# Matching Charge and Shape on RsmD: A Minibinder Worked Example

The target is the bacterial 16S rRNA (guanine(966)-N(2))-methyltransferase RsmD, an enzyme that methylates one guanine of ribosomal RNA. The site poses a mixed chemical problem. Acidic residues (E68, D45, D111, D112, D117) lie close to basic ones (R84, R97, R44), with apolar patches at L42, I47, V98 and L99 between them. A binder must pair charges correctly while covering the greasy ground between. Every structure and every effect below is computed, resting on how a structure prediction model scores the interface, and none is measured.

Target sequence: MMRITGGIHRSRKLETPKNDAVRPTSDKVRQALFNMLNSRGLVRDAIVLDAFCGTGALGLEALSQGAEQAIFIDKTKSSIDIVRQNIEILNVGGQSRVLLQDSTKIKQRSDDISQADLVFLDPPYHKGLVEKAVTALQASNWLNEECFFVIETAKDENVILDSLNIIQEKTYGDTKILCAQFS

The binder is a 64-residue minibinder, and each mutant is compared with the running best, which at first is the starting design.

Starting design: QYRWYYDEDDGSYYYNEAAREAFQENGYYGPAHQERRARRRERIRLLRLLEERYGDDFDDLLAQ

The predicted pose of the binder on its target:
């Protein structure tokens, strides 16, 4: 079961995949992450990019906690269908844009979408997809120069990208959350 | 059962035309958007300054 943990949509239940093939970040981990982000003022009024959005839990949590807009990207149609259902559940369509695209090969940013301030990167583990997505998003003008990255990796995975300065790292069970900015 | 529309020109889905217009008007062009951007930038600046002065205790203080 997945629920929004804070903000104006707190305790609202979100749709999840009908099977256990994909396990989203737990509600407790997401709550802790957002406590930290809020302590830095990063969520309120942000333009959020949920680059491997899955169910959309991260971007939707951000909207609930005061983000201005969220762009949801996933290459899997089933994920896109779920995030669209969740946008309807929360009635946040006016703050949302949904792209069926691969963030590692993302098209140029459309003129009517602002550059992102807060970027969630939660790709499949151990495939170098974080580095590829950051490179592609930057090359396609999706990213504000001062954007903040929240990167989820496996516990034993390293992110190697010269353009990123890792600000903070925390491990939650088998999951590692990295916070980063451009150097 | 499917209420979403696909926009081939920008490659995105939107819930309906009103939601698309709200996204565009509340987004990067409106006066309110510019004010929110400025407020966010100042908030981050001030909180970073506080964190630099108080170090690791800053996050603990805000959590209480």
């Amino acid at each position: 079961m997945m629920r929004i943990t804070g903000g104006i949509h707190r305790s609202r239940k979100l749709e999840t995949p009908k099977n256990d093939a994909v396990r989203p970040t737990s509600d407790k981990v997401r709550q802790a992450l957002f406590n930290m982000l809020n302590s830095r003022g990063l969520v309120r009024d942000a333009i959020v990019l949920d680059a491997f959005c899955g169910t959309g839990a991260l971007g939707l949590e951000a909207l609930s906690q005061g983000a201005e807009q969220a762009i949801f990207i996933d290459k899997t149609k089933s994920s896109i269908d779920i995030v669209r259902q969740n946008i309807e559940i929360l009635n946040v369509g006016g703050q949302s844009r949904v792209l069926l695209q691969d963030s590692t090969k993302i098209k140029q940013r459309s003129d009517d979408i602002s550059q992102a301030d807060l970027v969630f990167l939660d790709p499949p583990y151990h495939k170098g997809l974080v580095e590829k997505a950051v490179t592609a998003l930057q090359a396609s003008n999706w990213l504000n120069e001062e954007c903040f990255f929240v990167i989820e990796t496996a516990k034993d995975e390293n992110v190697i990208l010269d353009s990123l300065n890792i600000i903070q790292e925390k491990t939650y069970g088998d999951t590692k959350i990295l916070c980063a900015q451009f150097s | 059962q499917y209420r979403w529309y696909y926009d081939e020109d920008d490659g995105s889905y939107y819930y309906n035309e009103a939601a698309r217009e709200a996204f565009q008007e509340n987004g990067y062009y409106g006066p309110a958007h510019q004010e929110r951007r400025a407020r966010r930038r100042e908030r981050i600046r001030l909180l970073r300054l506080l964190e630099e002065r108080y170090g690791d205790d800053f996050d603990d203080l805000l959590a209480q």

## Helix 2 and the 41–46 loop

The first mutant is R40E/L47Y, and it is predicted to destabilize the complex severely, so the starting design remains the running best. Binder R40, in helix 2, hydrogen-bonds through its side chain to the backbone of target L42 and lies against D45, A46 and D117. L47, further along, covers the target's R40. Neither new side chain is placed reliably in the model. An acid facing D45 and D117 probably meets repulsion, though L47Y may contribute.

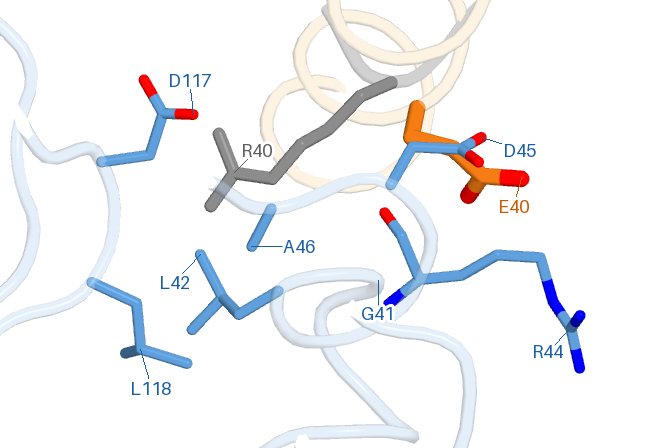
R40E, with the old side chain in gray, the new one in orange and target residues including L42, D45 and D117 in blue. The close-ups each come from a single predicted structure, whose polar contacts are dashed; only those that persist from model to model count as bonds in the text.

Y15F/R20S/R37F ranks level with the running best and is not carried forward. In its loop, F15 keeps Y15's contacts with target E88 and G93. In helix 1, R20 sits near the like-charged R97, and S20 hardly reaches it. In helix 2, R37 bonds to the D45 backbone and forms a salt bridge with D117, whereas F37 rests on N144. Relief of repulsion at position 20 may offset the lost salt bridge, but the three effects cannot be separated.

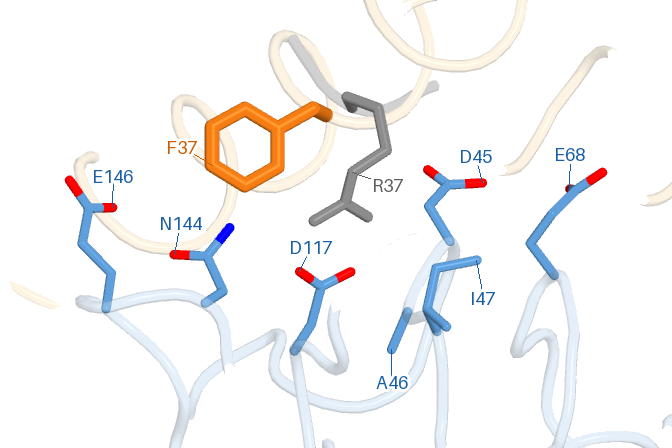
R37F, shown with target residues D45, D117 and N144.

## Strand 2 beside R97 and L99

With Q1M/S12A, the mutant is expected to be a stronger binder, and both replacements enter the running best. Residue 1 has no steady target contact before or after. S12, in strand 2, hydrogen-bonds to target R97 and touches R97 and L99; A12 keeps only L99. Elsewhere D10 gives up a salt bridge with R97 and moves onto I113. The contacts thus shrink and do not explain the gain, although apolar alanine is at least a plausible neighbor for L99.

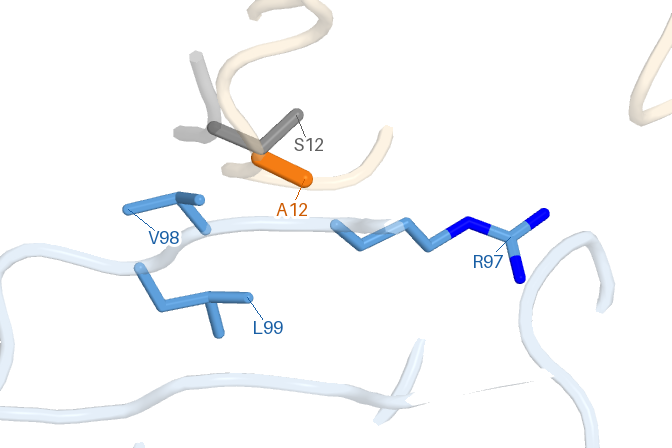
S12A, shown with target residues R97, V98 and L99.

## Helix 2 and the acids around it

R40H/I44E/A63Q is predicted to destabilize the complex by a large margin, leaving the running best unchanged. R40 had been bonded to the L42 backbone and surrounded by L42, D45, A46 and D117; H40 meets only the target's R44. I44 had covered L42, and A63 had touched N35, but E44 and Q63 find no steady partner. The whole binder also shifts, costing H33 its hydrogen bond to E68. A charged glutamate is likely a poor match for apolar L42, though the three replacements are not tested apart.

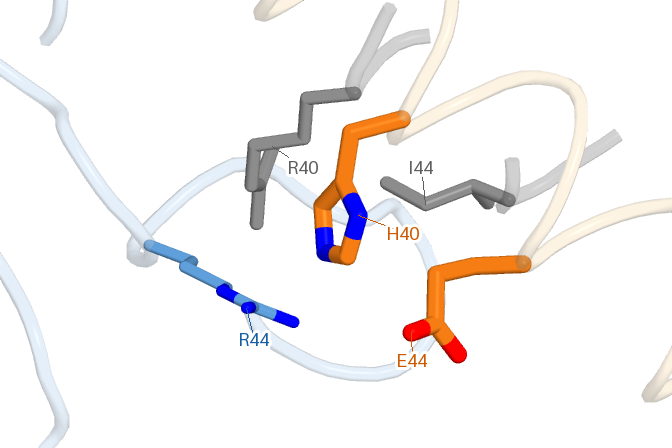
R40H and I44E, with the old binder laid onto the new pose near target R44.

Next comes R40Q/R43W, which ranks far lower than the running best and is dropped. Q40 keeps the bond to the L42 backbone but, of R40's other neighbors, only D117. R43 had formed a salt bridge with target D45 and bonded to the R44 backbone; W43 instead lies against the target's R40 and G41, bonding to their backbones. Both replacements remove positive charge from an acidic neighborhood, which probably weakens the pairing there.

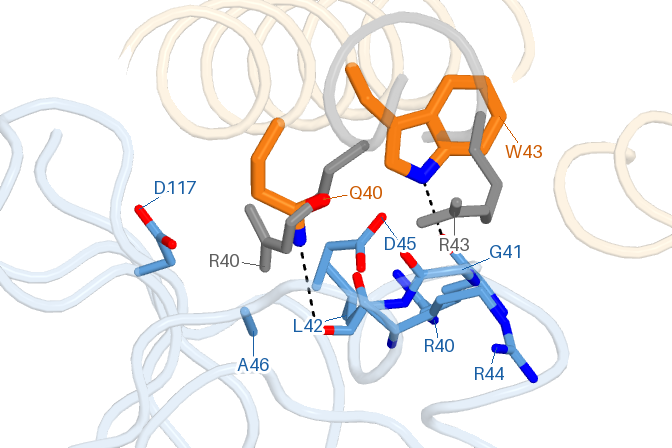
R40Q and R43W, shown with target residues G41, L42, D45 and D117.

## Helix 1, the 94–97 strand edge and R40

D10L/F23W is expected to be a weaker binder, and the running best stands. In its loop, D10 touches target I113; L10 moves to S110, and its own backbone bonds to Q101. F23, in helix 1, nestles among Q69, G94, Q95 and R97, while W23 retains only Q69 and R97. The bulkier tryptophan may fit this spot less well, but D10L could share the blame.

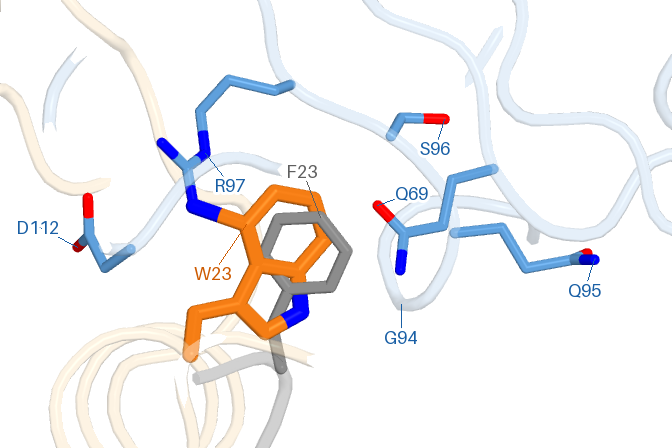
F23W, with the old binder laid onto the new pose near target Q69, G94, Q95 and R97.

R40Y, made alone, ranks lower than the running best and is set aside. Y40 keeps every contact of R40: the bond to the L42 backbone and the neighbors L42, D45, A46 and D117. What it cannot keep is the positive charge between two acids, the likeliest reason for the drop. Nearby, R43 also loses its salt bridge with D45.

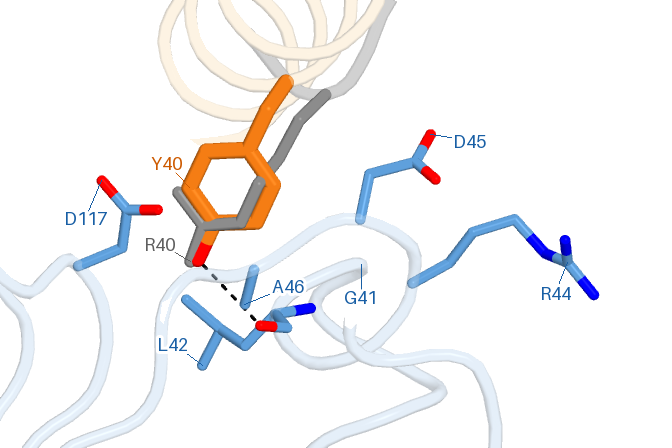
R40Y, shown with target residues L42, D45, A46 and D117.

The single replacement Q24K is predicted to stabilize the complex, and K24 joins the running best. Q24, in helix 1, has no steady partner on the target. K24 forms a salt bridge with target D112, and this new pairing of opposite charges is the probable source of the gain.

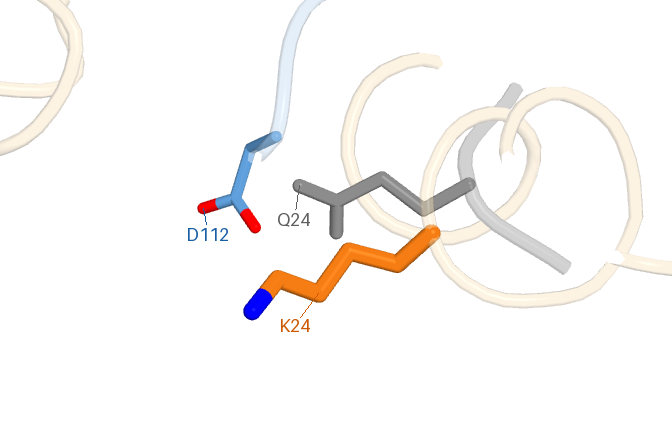
Q24K, shown with target residue D112.

F23Y/R40M is expected to bind more weakly, so the running best is kept. Y23 still touches target Q69, Q95, S96 and R97, and its backbone bonds to Q69 and G94. M40 stays against L42, A46 and D117 but loses D45 and the bond to the L42 backbone. H33 also lets go of I47 and E68. Methionine carries no charge to offer the acids, a likely part of the loss, while the share due to F23Y remains unknown.

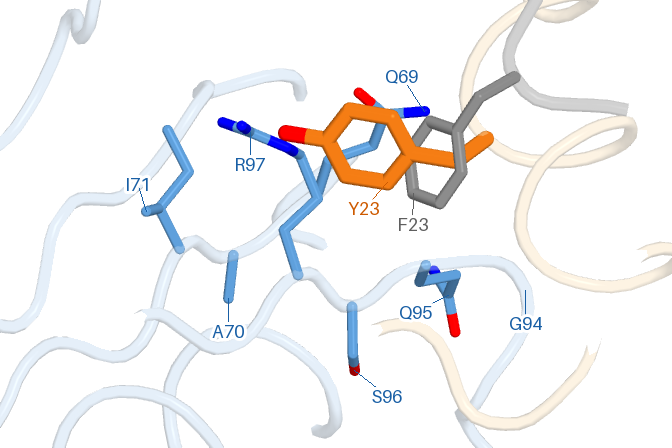
F23Y, shown with target residues Q69, G94, Q95 and R97.

On its own, F23W ranks lower than the running best, and F23 stays. W23 keeps target Q69, G94, Q95 and R97 and gives up only S96, while Y14 loses its hydrogen bond to R97. These are small changes, so they explain the result only in part; tryptophan's greater size may be poorly accommodated.

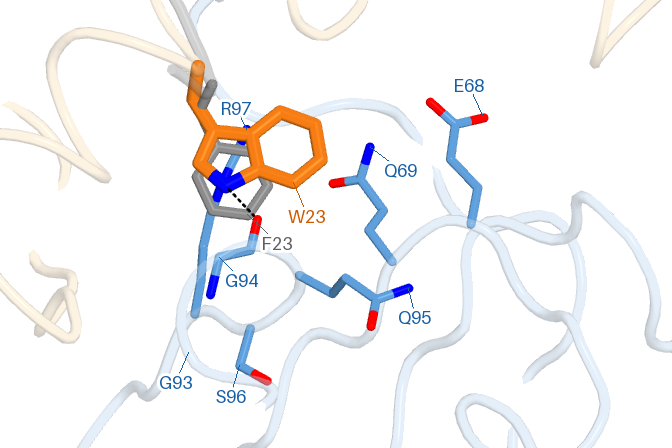
F23W, shown with target residues Q69, G94, Q95, S96 and R97.

## The flanks of helix 2 and the D112 loop

R36S/I44V leaves the prediction essentially unchanged, and neither replacement is carried forward. R36 forms a salt bridge with target E68 and also touches D45; S36 keeps a hydrogen bond to E68. V44 covers L42 just as I44 does. Each replacement preserves the general character of its contact, polar at E68 and apolar at L42, which may be why little moves.

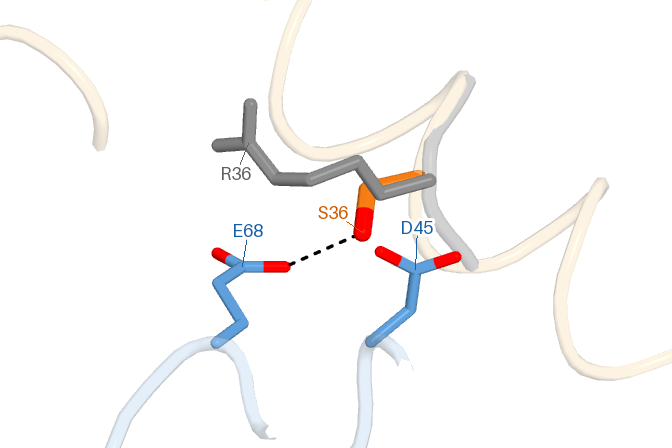
R36S, shown with target residues D45 and E68.

For I44Y/L47W, the model predicts a less stable complex, and the running best persists. Y44 reaches the target's R40, L42 and F148, where I44 touched only L42, and W47 covers the target's R40 as L47 did. Meanwhile the binder's R40 gains a bond to the D117 backbone but leaves D45. More contact has not meant a better rank, so the contacts do not account for the loss; crowding by two large rings is one possibility.

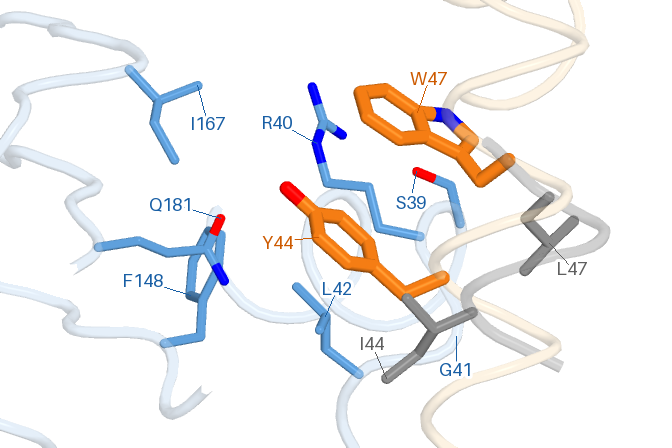
I44Y and L47W, shown with target residues R40, L42 and F148.

D10L/K24Q, which restores the earlier glutamine at position 24, ranks far below the running best and is rejected. D10 touches target I113 and sits near the like-charged D112; L10 contacts S110 instead, with its backbone bonded to Q101. Q24 scarcely meets D112, and the salt bridge is gone. Y14 also loses its bond to R97. Losing the charge pair at D112 probably explains part of the fall, and D10L may add to it.

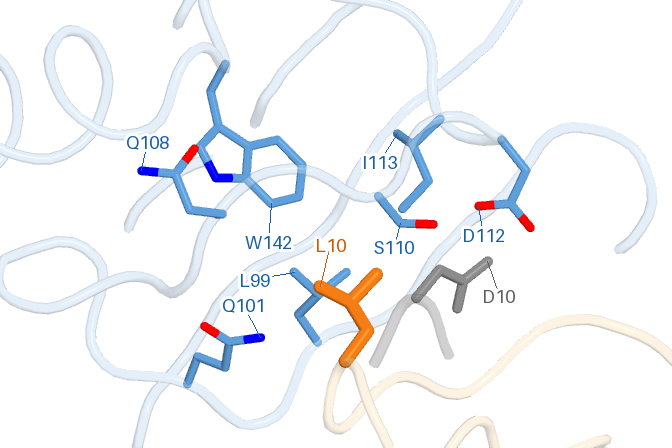
D10L, shown with target residues Q101, S110, D112 and I113.

R36H/R37F is expected to be a weaker binder, and both arginines remain. H36 still touches target E68 but loses D45 and the salt bridge. F37 gives up the salt bridge with D117 and only grazes D117 and N144. Removing two ion pairs with acids in one step likely costs more than the new contacts return.

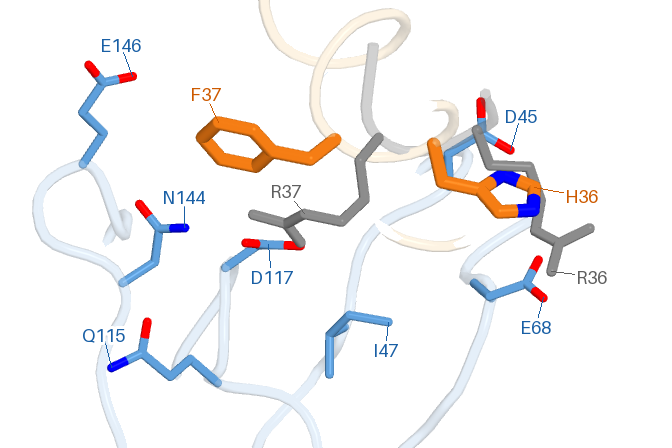
R36H and R37F, shown with target residues D45, E68, D117 and N144.

## The aromatic loops and helix 1

Y15A/Y28P is predicted to stabilize the complex, and both replacements enter the running best. Y15 touches target E88 and G93; A15 keeps only G93. Y28 had bonded to the D112 backbone and lain against D112, while P28 contacts D112 and S114. Y2 now rests on E88 and hydrogen-bonds to N91 and the G93 backbone. The smaller A15 may leave room for Y2, though the separate effect of Y28P is unknown.

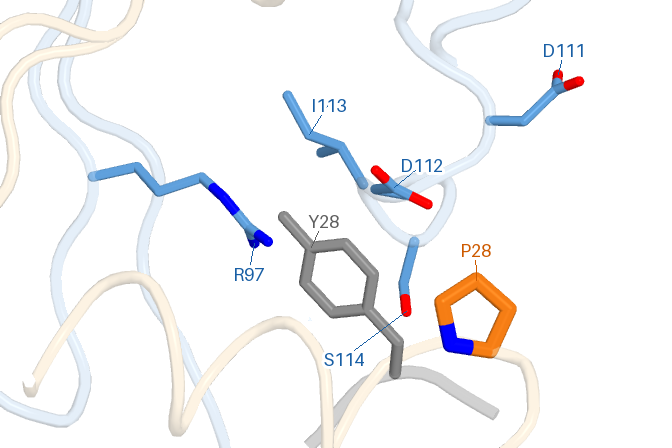
Y28P, shown with target residues D111, D112, I113 and S114.

F23W/R40Y drops far down the ranking, and the running best is retained. W23 touches target Q69, I71, Q95, S96 and R97 but loses G94. Y40 again keeps all of R40's contacts. Elsewhere H33 leaves I47 and R36 leaves D45. Each replacement ranked lower alone on an earlier running best, so the large loss may reflect both costs together: added bulk and missing charge.

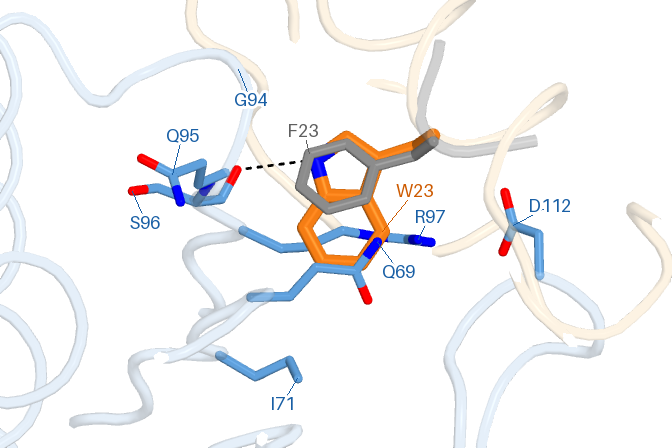
F23W, shown with target residues Q69, I71, G94, Q95 and R97.

Y2F/W4F/P28Y is expected to be a much weaker binder, and the running best does not change. F2 loses target E88, N91 and G93 and scarcely meets R84. F4 still covers R84, I87 and V98 but lacks W4's hydrogen bond to E88. Y28 leaves D112 and only brushes S114. Phenylalanine has no polar group to replace the side-chain bonds of Y2 and W4, a likely contributor, though P28Y cannot be excluded.

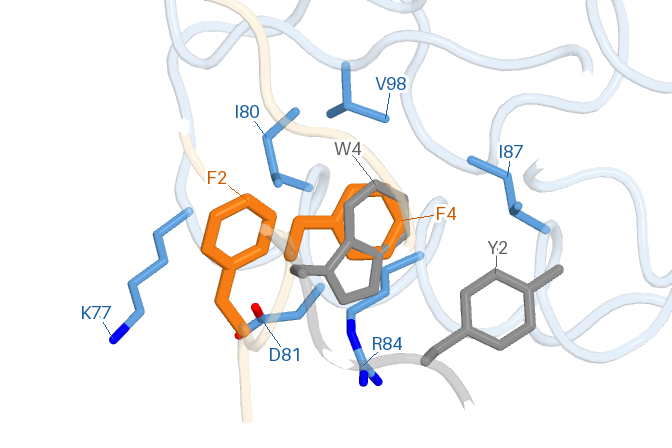
Y2F and W4F, with the old binder laid onto the new pose near target R84, I87 and V98.

D9A/A19V/Y29N ranks higher than the running best, and all three replacements are adopted. D9 has no steady partner, and A9 has only slight contact with target S110. A19 skims G93 and G94, while V19 settles against G94. Y29's faint contact with D111 disappears in N29. Y2 also gains I87. The larger apolar V19 may cover G94 better, but no single replacement can be credited.

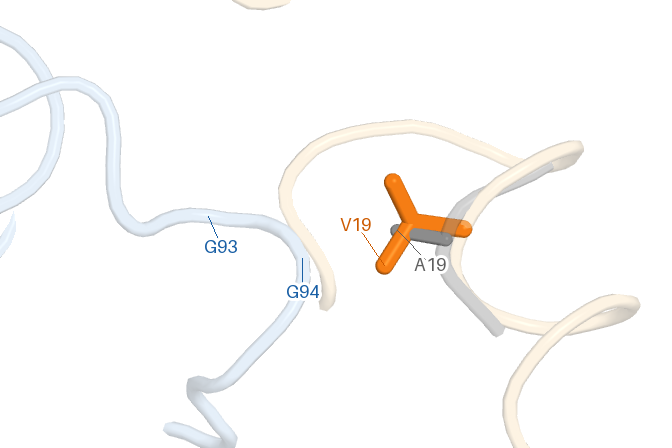
A19V, shown with target residues G93 and G94.

## The finished interface

The last running best is the overall best, and it is predicted to bind far more strongly than the starting design.

Final design: MYRWYYDEADGAYYANEAVREAFKENGPNGPAHQERRARRRERIRLLRLLEERYGDDFDDLLAQ

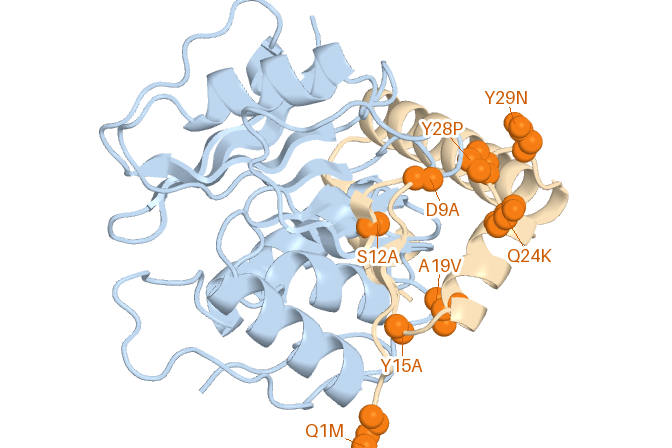
The complete complex, with the target in pale blue, the binder in pale orange and the side chains that differ from the start as orange spheres.

## What this target wants from a binder

The predictions favor a basic helix 2 facing the target's acids. Position 40 matters most clearly: no replacement tried there ranks higher, and R40Y alone ranks lower despite keeping its contacts, so arginine's charge seems to count beside D45 and D117. R43 pairs with D45, but its replacement was tried only alongside R40Q. R36 and R37 look more tolerant singly, within mixed mutants, than when both are replaced. Position 44 favors a modest apolar side chain over L42: valine is tolerated, while glutamate and tyrosine appear only in lower-ranked mutants.

In helix 1, phenylalanine suits position 23, and tryptophan is best avoided. Lysine is favored at 24 near D112, although its salt bridge is not among the steady contacts of the final model. In the loops, Y2 and W4 appear to benefit from being both aromatic and polar. Small residues at 12 and 15, valine at 19 and proline at 28 belong to higher-ranked mutants, but their separate contributions are unresolved. Leucine at 10 appears only in lower-ranked combinations.

Above all, the predictions advise against placing acid near D45 and D117, stripping positive charge from helix 2, or adding bulk merely to gain contacts.